Designing a minibinder against an RNA 2',3'-cyclic phosphodiesterase

The target is RNA 2',3'-cyclic phosphodiesterase from unclassified Candidatus Nanohaloarchaea, possibly a single domain of it.

Target sequence: MAETLKVYMARVFSAIDVESKKLVEELGKVQDRIDLGFSPVKKDKMHITLEFFQDIGKKEIDELKATMDKVEADSFTAEVSGVGCFPSTEHIRVVWSGLDQEEKFQRLYSQLSDHKIASDNKHEFKPHITLMRVRDIDRDEKKKLRRTLREFKNHRFGELEVKKVKLFRSDLQQGDSRYEELYSREL

Starting binder: MDDDLDRLLDAMYAVLKYYGDDEEAAENILYYAYDEAEKRSGGRPTEESLADAFREYMRGNPRYRRR

Modelled complex:
């Protein structure tokens, strides 16, 4: 009987968790305000994604951990403010909140991505916290959503202390993502 | 039409989820395809430019080959 050799492969991403309960509750107000039947990101899953990898094995995971250990960036505090969307205001699929300290985030990302493993990131890194995923939107809902985005455009949600980077395994079970922490590095 | 692009984006997302991509992976690929479609159209994407960009990504990635 010929069987396909099973390779131990995982979906993995590096991230900064949104750990402040107060900040998570403030961001939740945007989710509640939108209230259009779209999929809010669960409060215990809010994060800033750094890199992601679709199919990597133990050797690659160990190399990512080693790269994380080499990071020399100091912890810092960033303001979480404003609301935007991807890919465009005409075709909204993701609603997010932004962060300041762009230069510090880019320096951290540069050190974390200094390895030989090809990531599956397809766009330039822009720090953000995803709040809502949008599907099956009609014209009236789009108008309401755009109004809400304008309403929060300059709203200040609070501060995030960037002090820890984590590596997660992501498993899709019954159409829902489940995160398992593989590694954590204090800055 | 704008509604047609929204439906195409939703269909593309459903295809990626079928192949086992999580939400973040699927969104990253959709954003990539949308950006490529803008480049091909020299502006706003069309159904054709978006479908072409997505098809090329899928064809070039072994993950999306199934029997």
């Amino acid at each position: 009987m010929a069987e396909t050799l099973k390779v131990y492969m995982a979906r993995v991403f590096s991230a900064i968790d949104v750990e402040s309960k107060k900040l998570v509750e403030e961001l939740g107000k945007v989710q509640d305000r939108i209230d259009l039947g779209f999929s809010p990101v669960k409060k215990d899953k809010m994060h800033i994604t750094l890199e992601f990898f679709q199919d990597i094995g133990k050797k690659e995971i160990d190399e990512l951990k080693a790269t994380m250990d080499k990071v020399e960036a100091d912890s810092f505090t960033a303001e979480v403010s404003g609301v935007g969307c991807f890919p465009s205001t005409e075709h909204i699929r993701v609603v997010w909140s932004g962060l300041d300290q762009e230069e510090k985030f880019q320096r951290l990302y540069s050190q974390l991505s200094d390895h030989k493993i090809a990531s599956d990131n397809k766009h330039e890194f822009k720090p953000h916290i995803t709040l809502m995923r949008v599907r099956d939107i009609d014209r009236d809902e789009k108008k309401k959503l755009r109004r809400t985005l304008r309403e929060f455009k300059n709203h200040r949600f609070g501060e995030l202390e960037v002090k820890k980077v984590k590596l997660f395994r992501s498993d899709l079970q019954q159409g829902d993502s489940r995160y398992e922490e593989l590694y954590s590095r204090e800055l | 039409m704008d509604d047609d692009l929204d439906r195409l984006l939703d269909a593309m997302y459903a295809v990626l989820k079928y192949y086992g991509d999580d939400e973040e992976a699927a969104e990253n690929i959709l954003y990539y395809a949308y950006d490529e479609a803008e480049k091909r159209s020299g502006g706003r994407p069309t159904e054709e430019s978006l479908a072409d960009a997505f098809r090329e990504y899928m064809r070039g990635n072994p993950r999306y080959r199934r029997r």

Every structure and every effect on binding here is a computer prediction, presumably a reasonable guess, but not a measurement.

Round 1 makes the replacements D6F and Y34I. In the binder's first helix, D6 forms salt bridges with target R93 and K142 and a hydrogen bond to H91. In the second helix, Y34 lies against target P87, S88 and H91, hydrogen bonding to S88. The pair is predicted to destabilize the complex greatly. The binder shifts, with F6 against target E90 and H91 and I34 against F86. Losing polar anchors on both helices probably matters, though we cannot divide the blame.

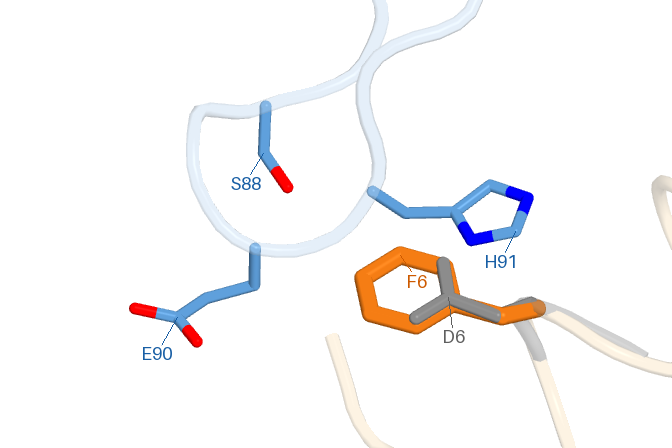
D6F near target S88, E90 and H91, with the old binder laid onto the new pose, the old side chain gray, the new one orange and target residues blue. Throughout, dashed lines are the polar contacts of just the one model drawn; the text goes by what most predictions agree on, which may be fewer bonds.

Round 2 returns to the starting design with Y13P and K17G, both in the first helix. Y13 rests on target R135, and K17 on target L172. Together they are predicted to weaken binding. Neither new residue keeps a steady contact, and the pose moves. Proline and glycine both tend to unsettle helices, which may compound the loss of the side chains.

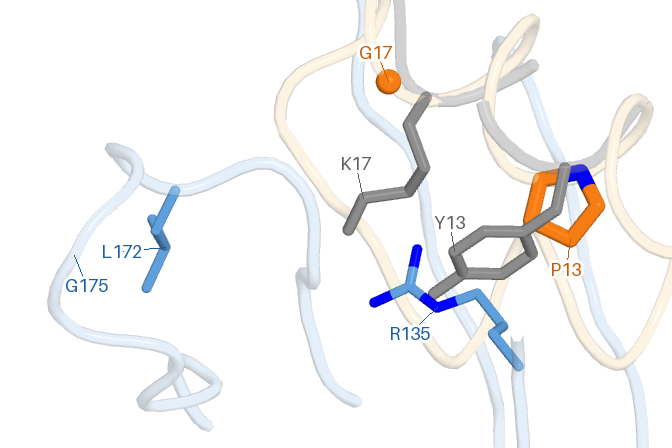
Y13P and K17G, with target R135, L172 and G175.

Round 3 tries Y31N in the second helix, where the tyrosine touches target F86 and H123. Predicted binding is essentially unchanged. Asparagine reaches both partners, and although the backbone hydrogen bond to H123 goes, binder D35 gains one to that histidine. The large ring seems dispensable, but we keep the starting design.

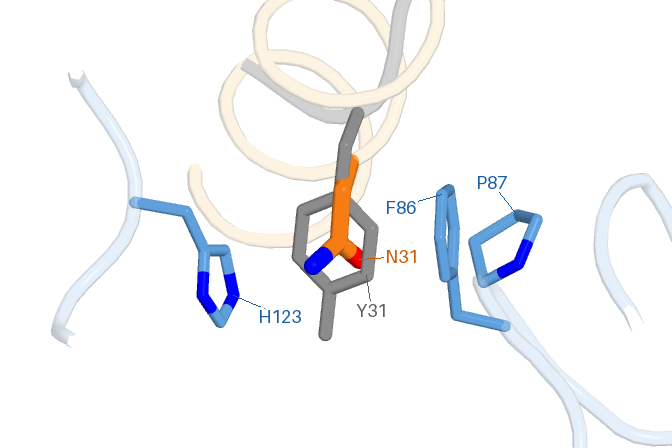
Y31N, with target F86, P87 and H123.

Round 4 is Y57R, in the third helix, where the tyrosine leans against target K122. This is predicted to weaken binding sharply. Arginine hydrogen bonds to the backbone of target D120, but the K122 contact goes, as do several contacts of the binder's first helix. A positive charge may be a poor neighbor for that lysine.

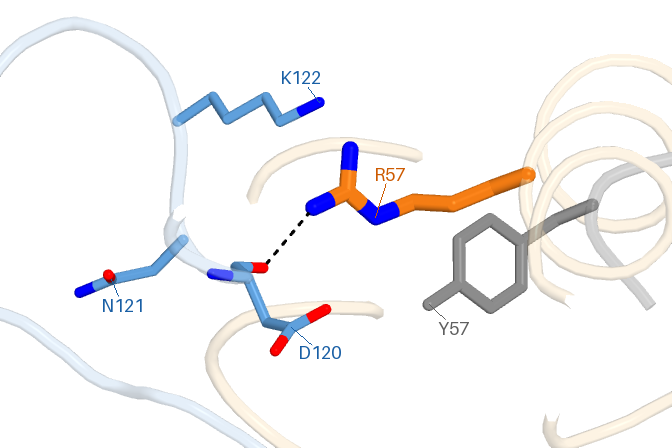
Y57R, with target D120, N121 and K122.

Round 5 brings A25H to the second helix, where alanine only grazes target F52 and Q54. The replacement is predicted to stabilize the complex. Histidine sits against target F52 and R11 and hydrogen bonds to R11, so it probably fills spare room with a ring that can also make polar contacts. Elsewhere, binder E27 gains a salt bridge to target R93, while binder D3 and D6 give up some contacts. We carry A25H forward in the best design so far.

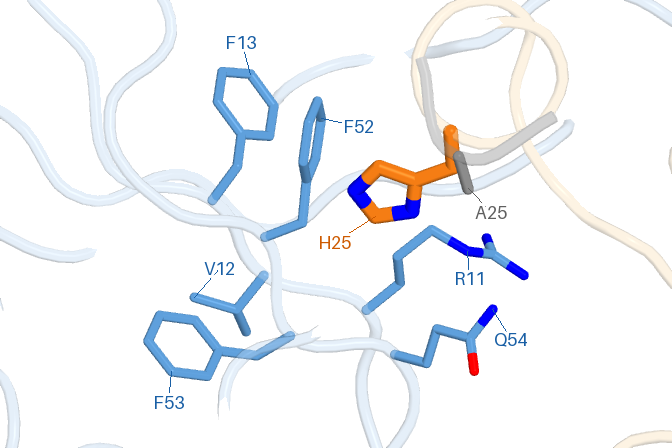
A25H, with target R11, F52 and Q54 among the surrounding residues.

Round 6 tests Y57F, removing the hydroxyl from a tyrosine that now just brushes target K122. The complex is predicted to be destabilized. Phenylalanine makes only a faint contact with target D120, and the bridge from binder E27 to target R93 disappears. Such light contacts explain little, but the arginine and phenylalanine results together suggest that this position prefers a ring with a polar tip.

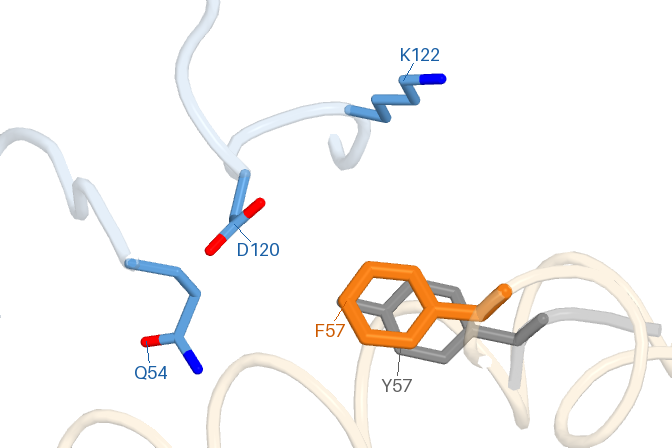
Y57F, with target Q54, D120 and K122.

Round 7 combines L9F and D35S. L9, in the first helix, touches target R93, and D35, in the second, hydrogen bonds to target H123. The prediction is weaker binding. F9 spreads across target P87, H91 and R93, S35 hardly reaches H123, and binder Y34 loses its hold on target S88. The larger ring may crowd Y34, or the missing aspartate bond may be the cost.

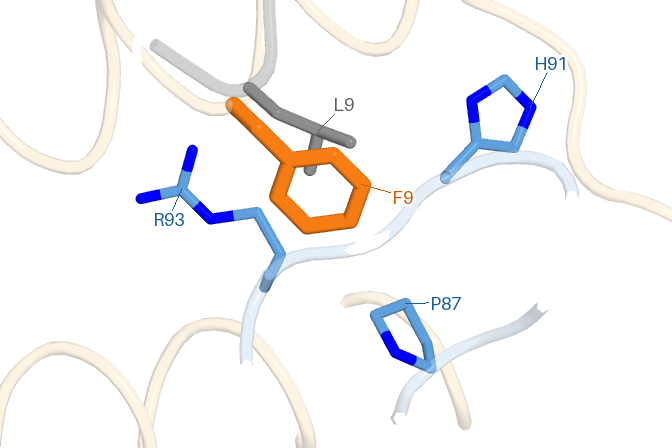
L9F, with target P87, H91 and R93.

Round 8 changes two binder loops with D21G and R44Q. D21 lightly touches target R11, Q54 and L172, while R44 forms a salt bridge with target E90. A large destabilization is predicted. Glycine stays in faint contact with R11 and L172, and glutamine hydrogen bonds to target H91 instead of pairing with E90. The lost charge pair or a floppier loop could each be responsible.

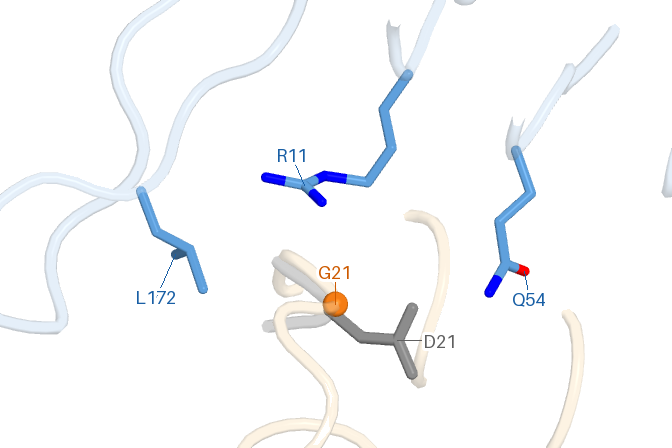
D21G, with target R11, Q54 and L172.

Round 9 tries Y34H, at the tyrosine that covers target P87, S88 and H91 and hydrogen bonds to S88. It is predicted to leave the complex about as stable as before. Histidine keeps only the P87 contact, so a ring against that proline may be enough. The best design so far retains tyrosine.

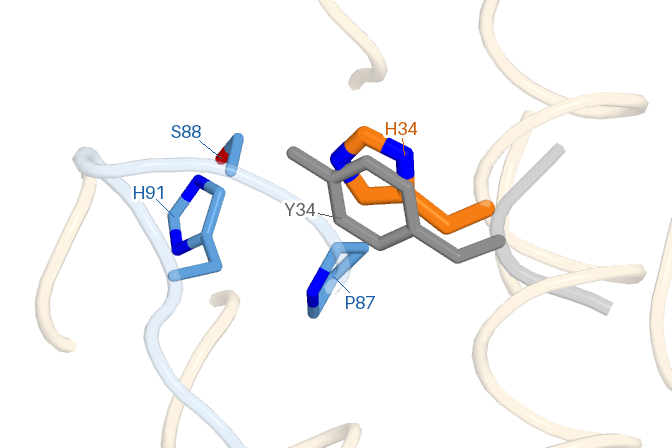
Y34H, with target P87, S88 and H91.

Round 10 is E27W. This second-helix glutamate lies against target R93 and V94 and forms a salt bridge with R93. Binding is predicted to weaken severely. Tryptophan touches both residues and also target R133, but it cannot supply the bridge, and binder E23 and Y34 lose hydrogen bonds. Between these arginines, a negative charge appears to be worth more than extra surface.

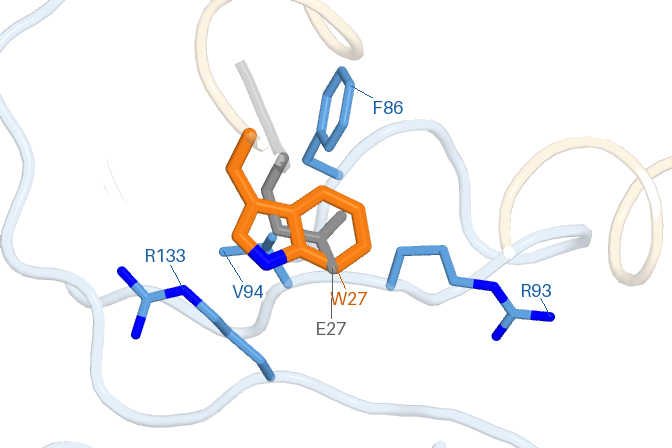
E27W, with target F86, R93, V94 and R133.

Round 11 pairs N28A with R44F. N28, in the second helix, is in slight contact with target F52 and H123, and R44 is the loop residue paired with target E90. These are predicted to destabilize the complex substantially. Alanine settles against F52, while phenylalanine finds no lasting partner. As in round 8, a large loss accompanies removal of R44, which casts suspicion on the broken salt bridge, though neither round isolates it.

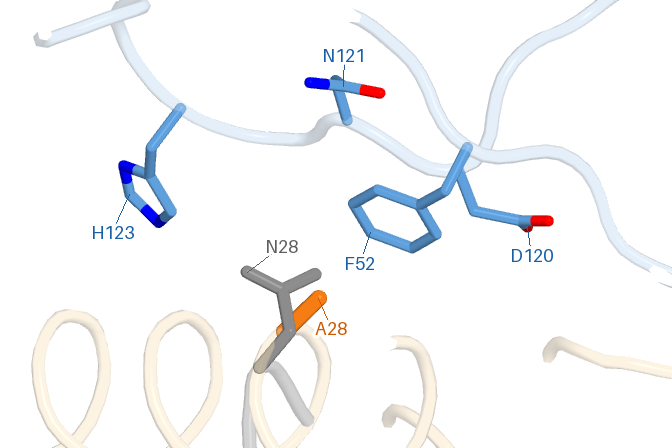
N28A, with target F52, D120, N121 and H123.

Round 12 reverses a charge with E23K. Early in the second helix, E23 lies along target R133 and hydrogen bonds to S177, close to the like charge of target D176. The replacement is predicted to weaken binding by a wide margin. Lysine still touches R133 and bonds to S177 through its own backbone, but binder E27 loses its bridge to target R93. A positive charge beside R133 probably costs more than relieving the repulsion from D176 gains.

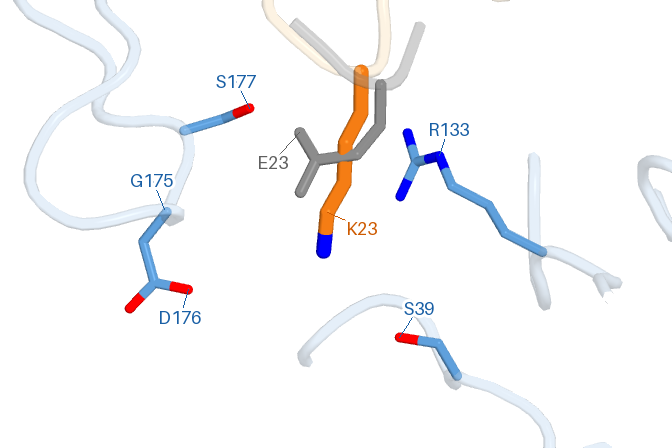
E23K, with target R133, D176 and S177 among the nearby residues.

Round 13 makes D22S and Y32L. D22, in the loop before the second helix, touches target R11 and hydrogen bonds to S170. Y32, within that helix, rests on target K122. The combination is predicted to destabilize the complex. Serine bonds to both the side chain and backbone of S170 but leaves R11, and leucine moves to target D120 and N121. Each gives up a positively charged partner suited to an acid or an aromatic ring, so either could account for the loss.

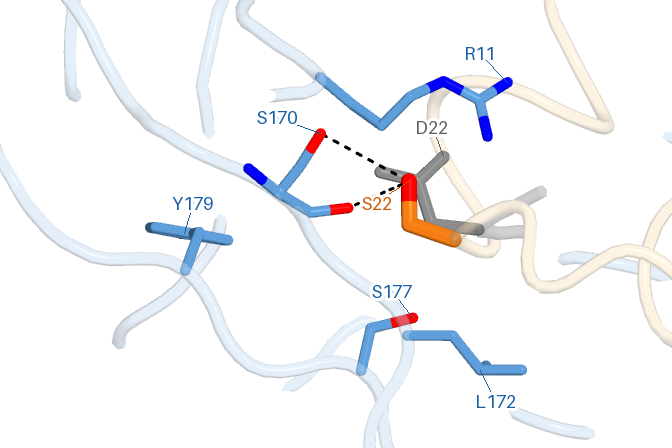
D22S, with target R11, S170, L172, S177 and Y179.

Round 14 introduces H25Y and N61M. H25 sits against target R11 and F52, hydrogen bonding to R11, while N61, in the binder's last loop, has no steady contact. Much weaker binding is predicted. Tyrosine touches target R11, F52, F53 and Q54 and bonds to the backbones of V12 and F53, and methionine grazes Q54. Yet the bridge from binder E27 to target R93 is lost. The bigger ring may nudge the helix out of place, though we cannot rule out the methionine.

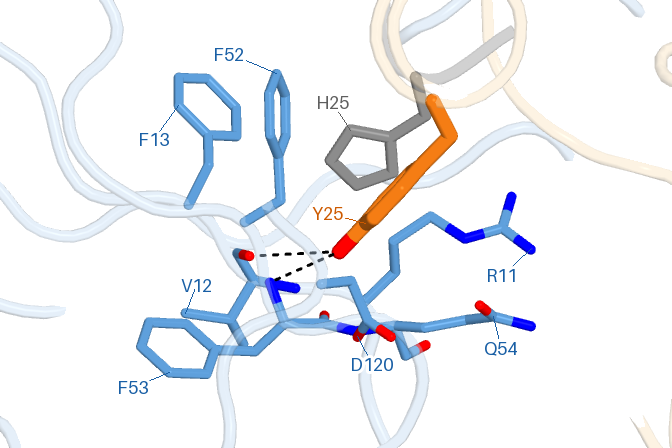
H25Y, with target R11, V12, F52, F53 and Q54 among the surrounding residues.

Round 15 tests Y34L, again at the tyrosine over target P87, S88 and H91. This is predicted to weaken binding. Leucine keeps only P87, just as histidine did, so the contacts alone don't explain the difference. A flat ring with a polar group may suit this spot better than a branched hydrocarbon, which would also fit the isoleucine in round 1.

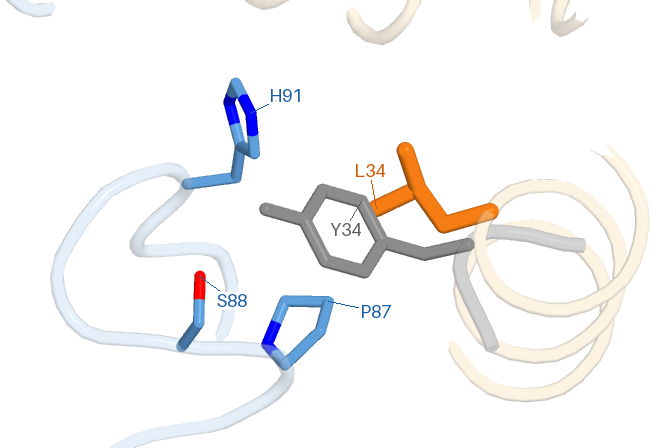
Y34L, with target P87, S88 and H91.

Round 16 combines E27A with Y34H, replacing the glutamate that bridges to target R93 and the tyrosine that covers target P87, S88 and H91. The complex is predicted to be far less stable. Alanine only skims target F86 and V94, and histidine again keeps P87. Since Y34H alone made little difference, E27A is the likely cause. Large and small neutral residues have now both fared poorly at 27, pointing to a need for the charge.

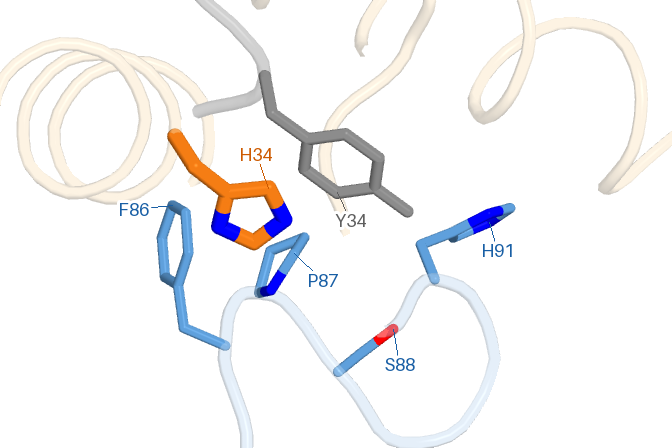
Y34H, with target F86, P87, S88 and H91.

Round 17 makes E24D and N28Q, a turn apart in the second helix. E24 hydrogen bonds to target H47 and T49 and touches F52, while N28 only brushes target F52 and H123. The pair is predicted to strengthen binding. The shorter D24 gives up T49, keeps H47 and F52, and forms a salt bridge with target R133. The longer Q28 rests on F52, and binder D22 gains a hydrogen bond to target Y179. Adjusting length while keeping the chemistry seems to seat the helix better, though neither replacement can be credited alone. Both join A25H in the best design so far.

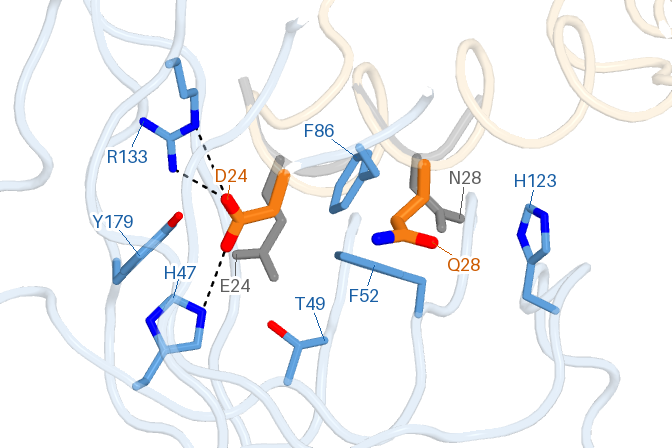
E24D and N28Q, with target H47, T49, F52 and R133 among the surrounding residues.

Round 18 tries D10W in the first helix. D10 forms a salt bridge with target R93, touches R135 and hydrogen bonds to the backbone of D136, near that residue's like charge. No real change in binding is predicted. Tryptophan only lightly touches R93 and R135, but binder Y13 and L30 move against R93, and binder D3 bonds to target H91. These gains and the relief of repulsion may offset the lost bridge. We keep D10.

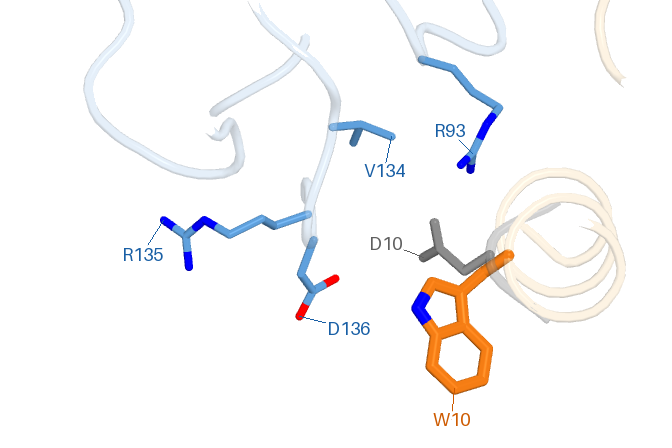
D10W, with target R93, V134, R135 and D136.

The best design overall comes from round 17, carrying E24D, A25H and N28Q. Its modelled interface is confident, and it is predicted to bind much more strongly than the starting design.

Final binder: MDDDLDRLLDAMYAVLKYYGDDEDHAEQILYYAYDEAEKRSGGRPTEESLADAFREYMRGNPRYRRR

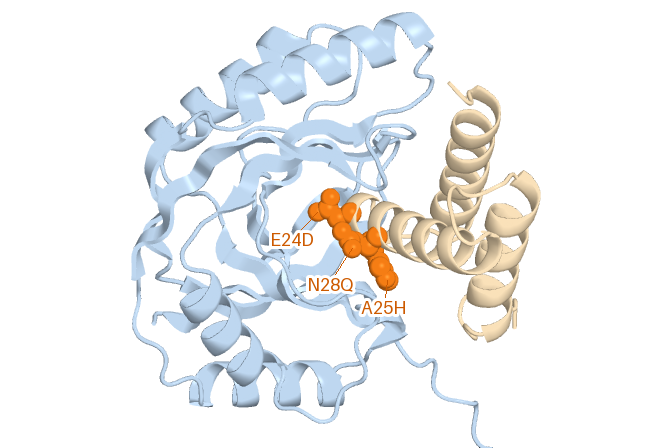
The whole final complex, with the target pale blue, the binder pale orange and the side chains that differ from the start as orange spheres.

So what does this target want? The predictions favor an acidic face on the binder's second helix: E23 beside target R133 and S177, D24 reaching H47 and R133, and E27 paired with R93. Next to these, they favor medium-sized polar residues against target F52, namely Q28 and H25, which in the final model hydrogen bonds to target D120. Binder position 34 does best with tyrosine or histidine against target P87, and position 57 with tyrosine beside target K122 and D120. Binder D6, D22 and R44 look worth keeping, although they were only changed alongside other residues, and R44 has no steady contact in the final model. Positions 10 and 31 each tolerate a very different side chain.

The predictions argue against a positive charge at binder position 23 or 57, a neutral residue at 27 and an aliphatic one at 34, and more tentatively against proline and glycine in the first helix. They also give no support to adding bulk simply to touch more of the target, since the designs with large rings at 9, 25 and 27 all spread further at those positions and are all predicted to bind more weakly.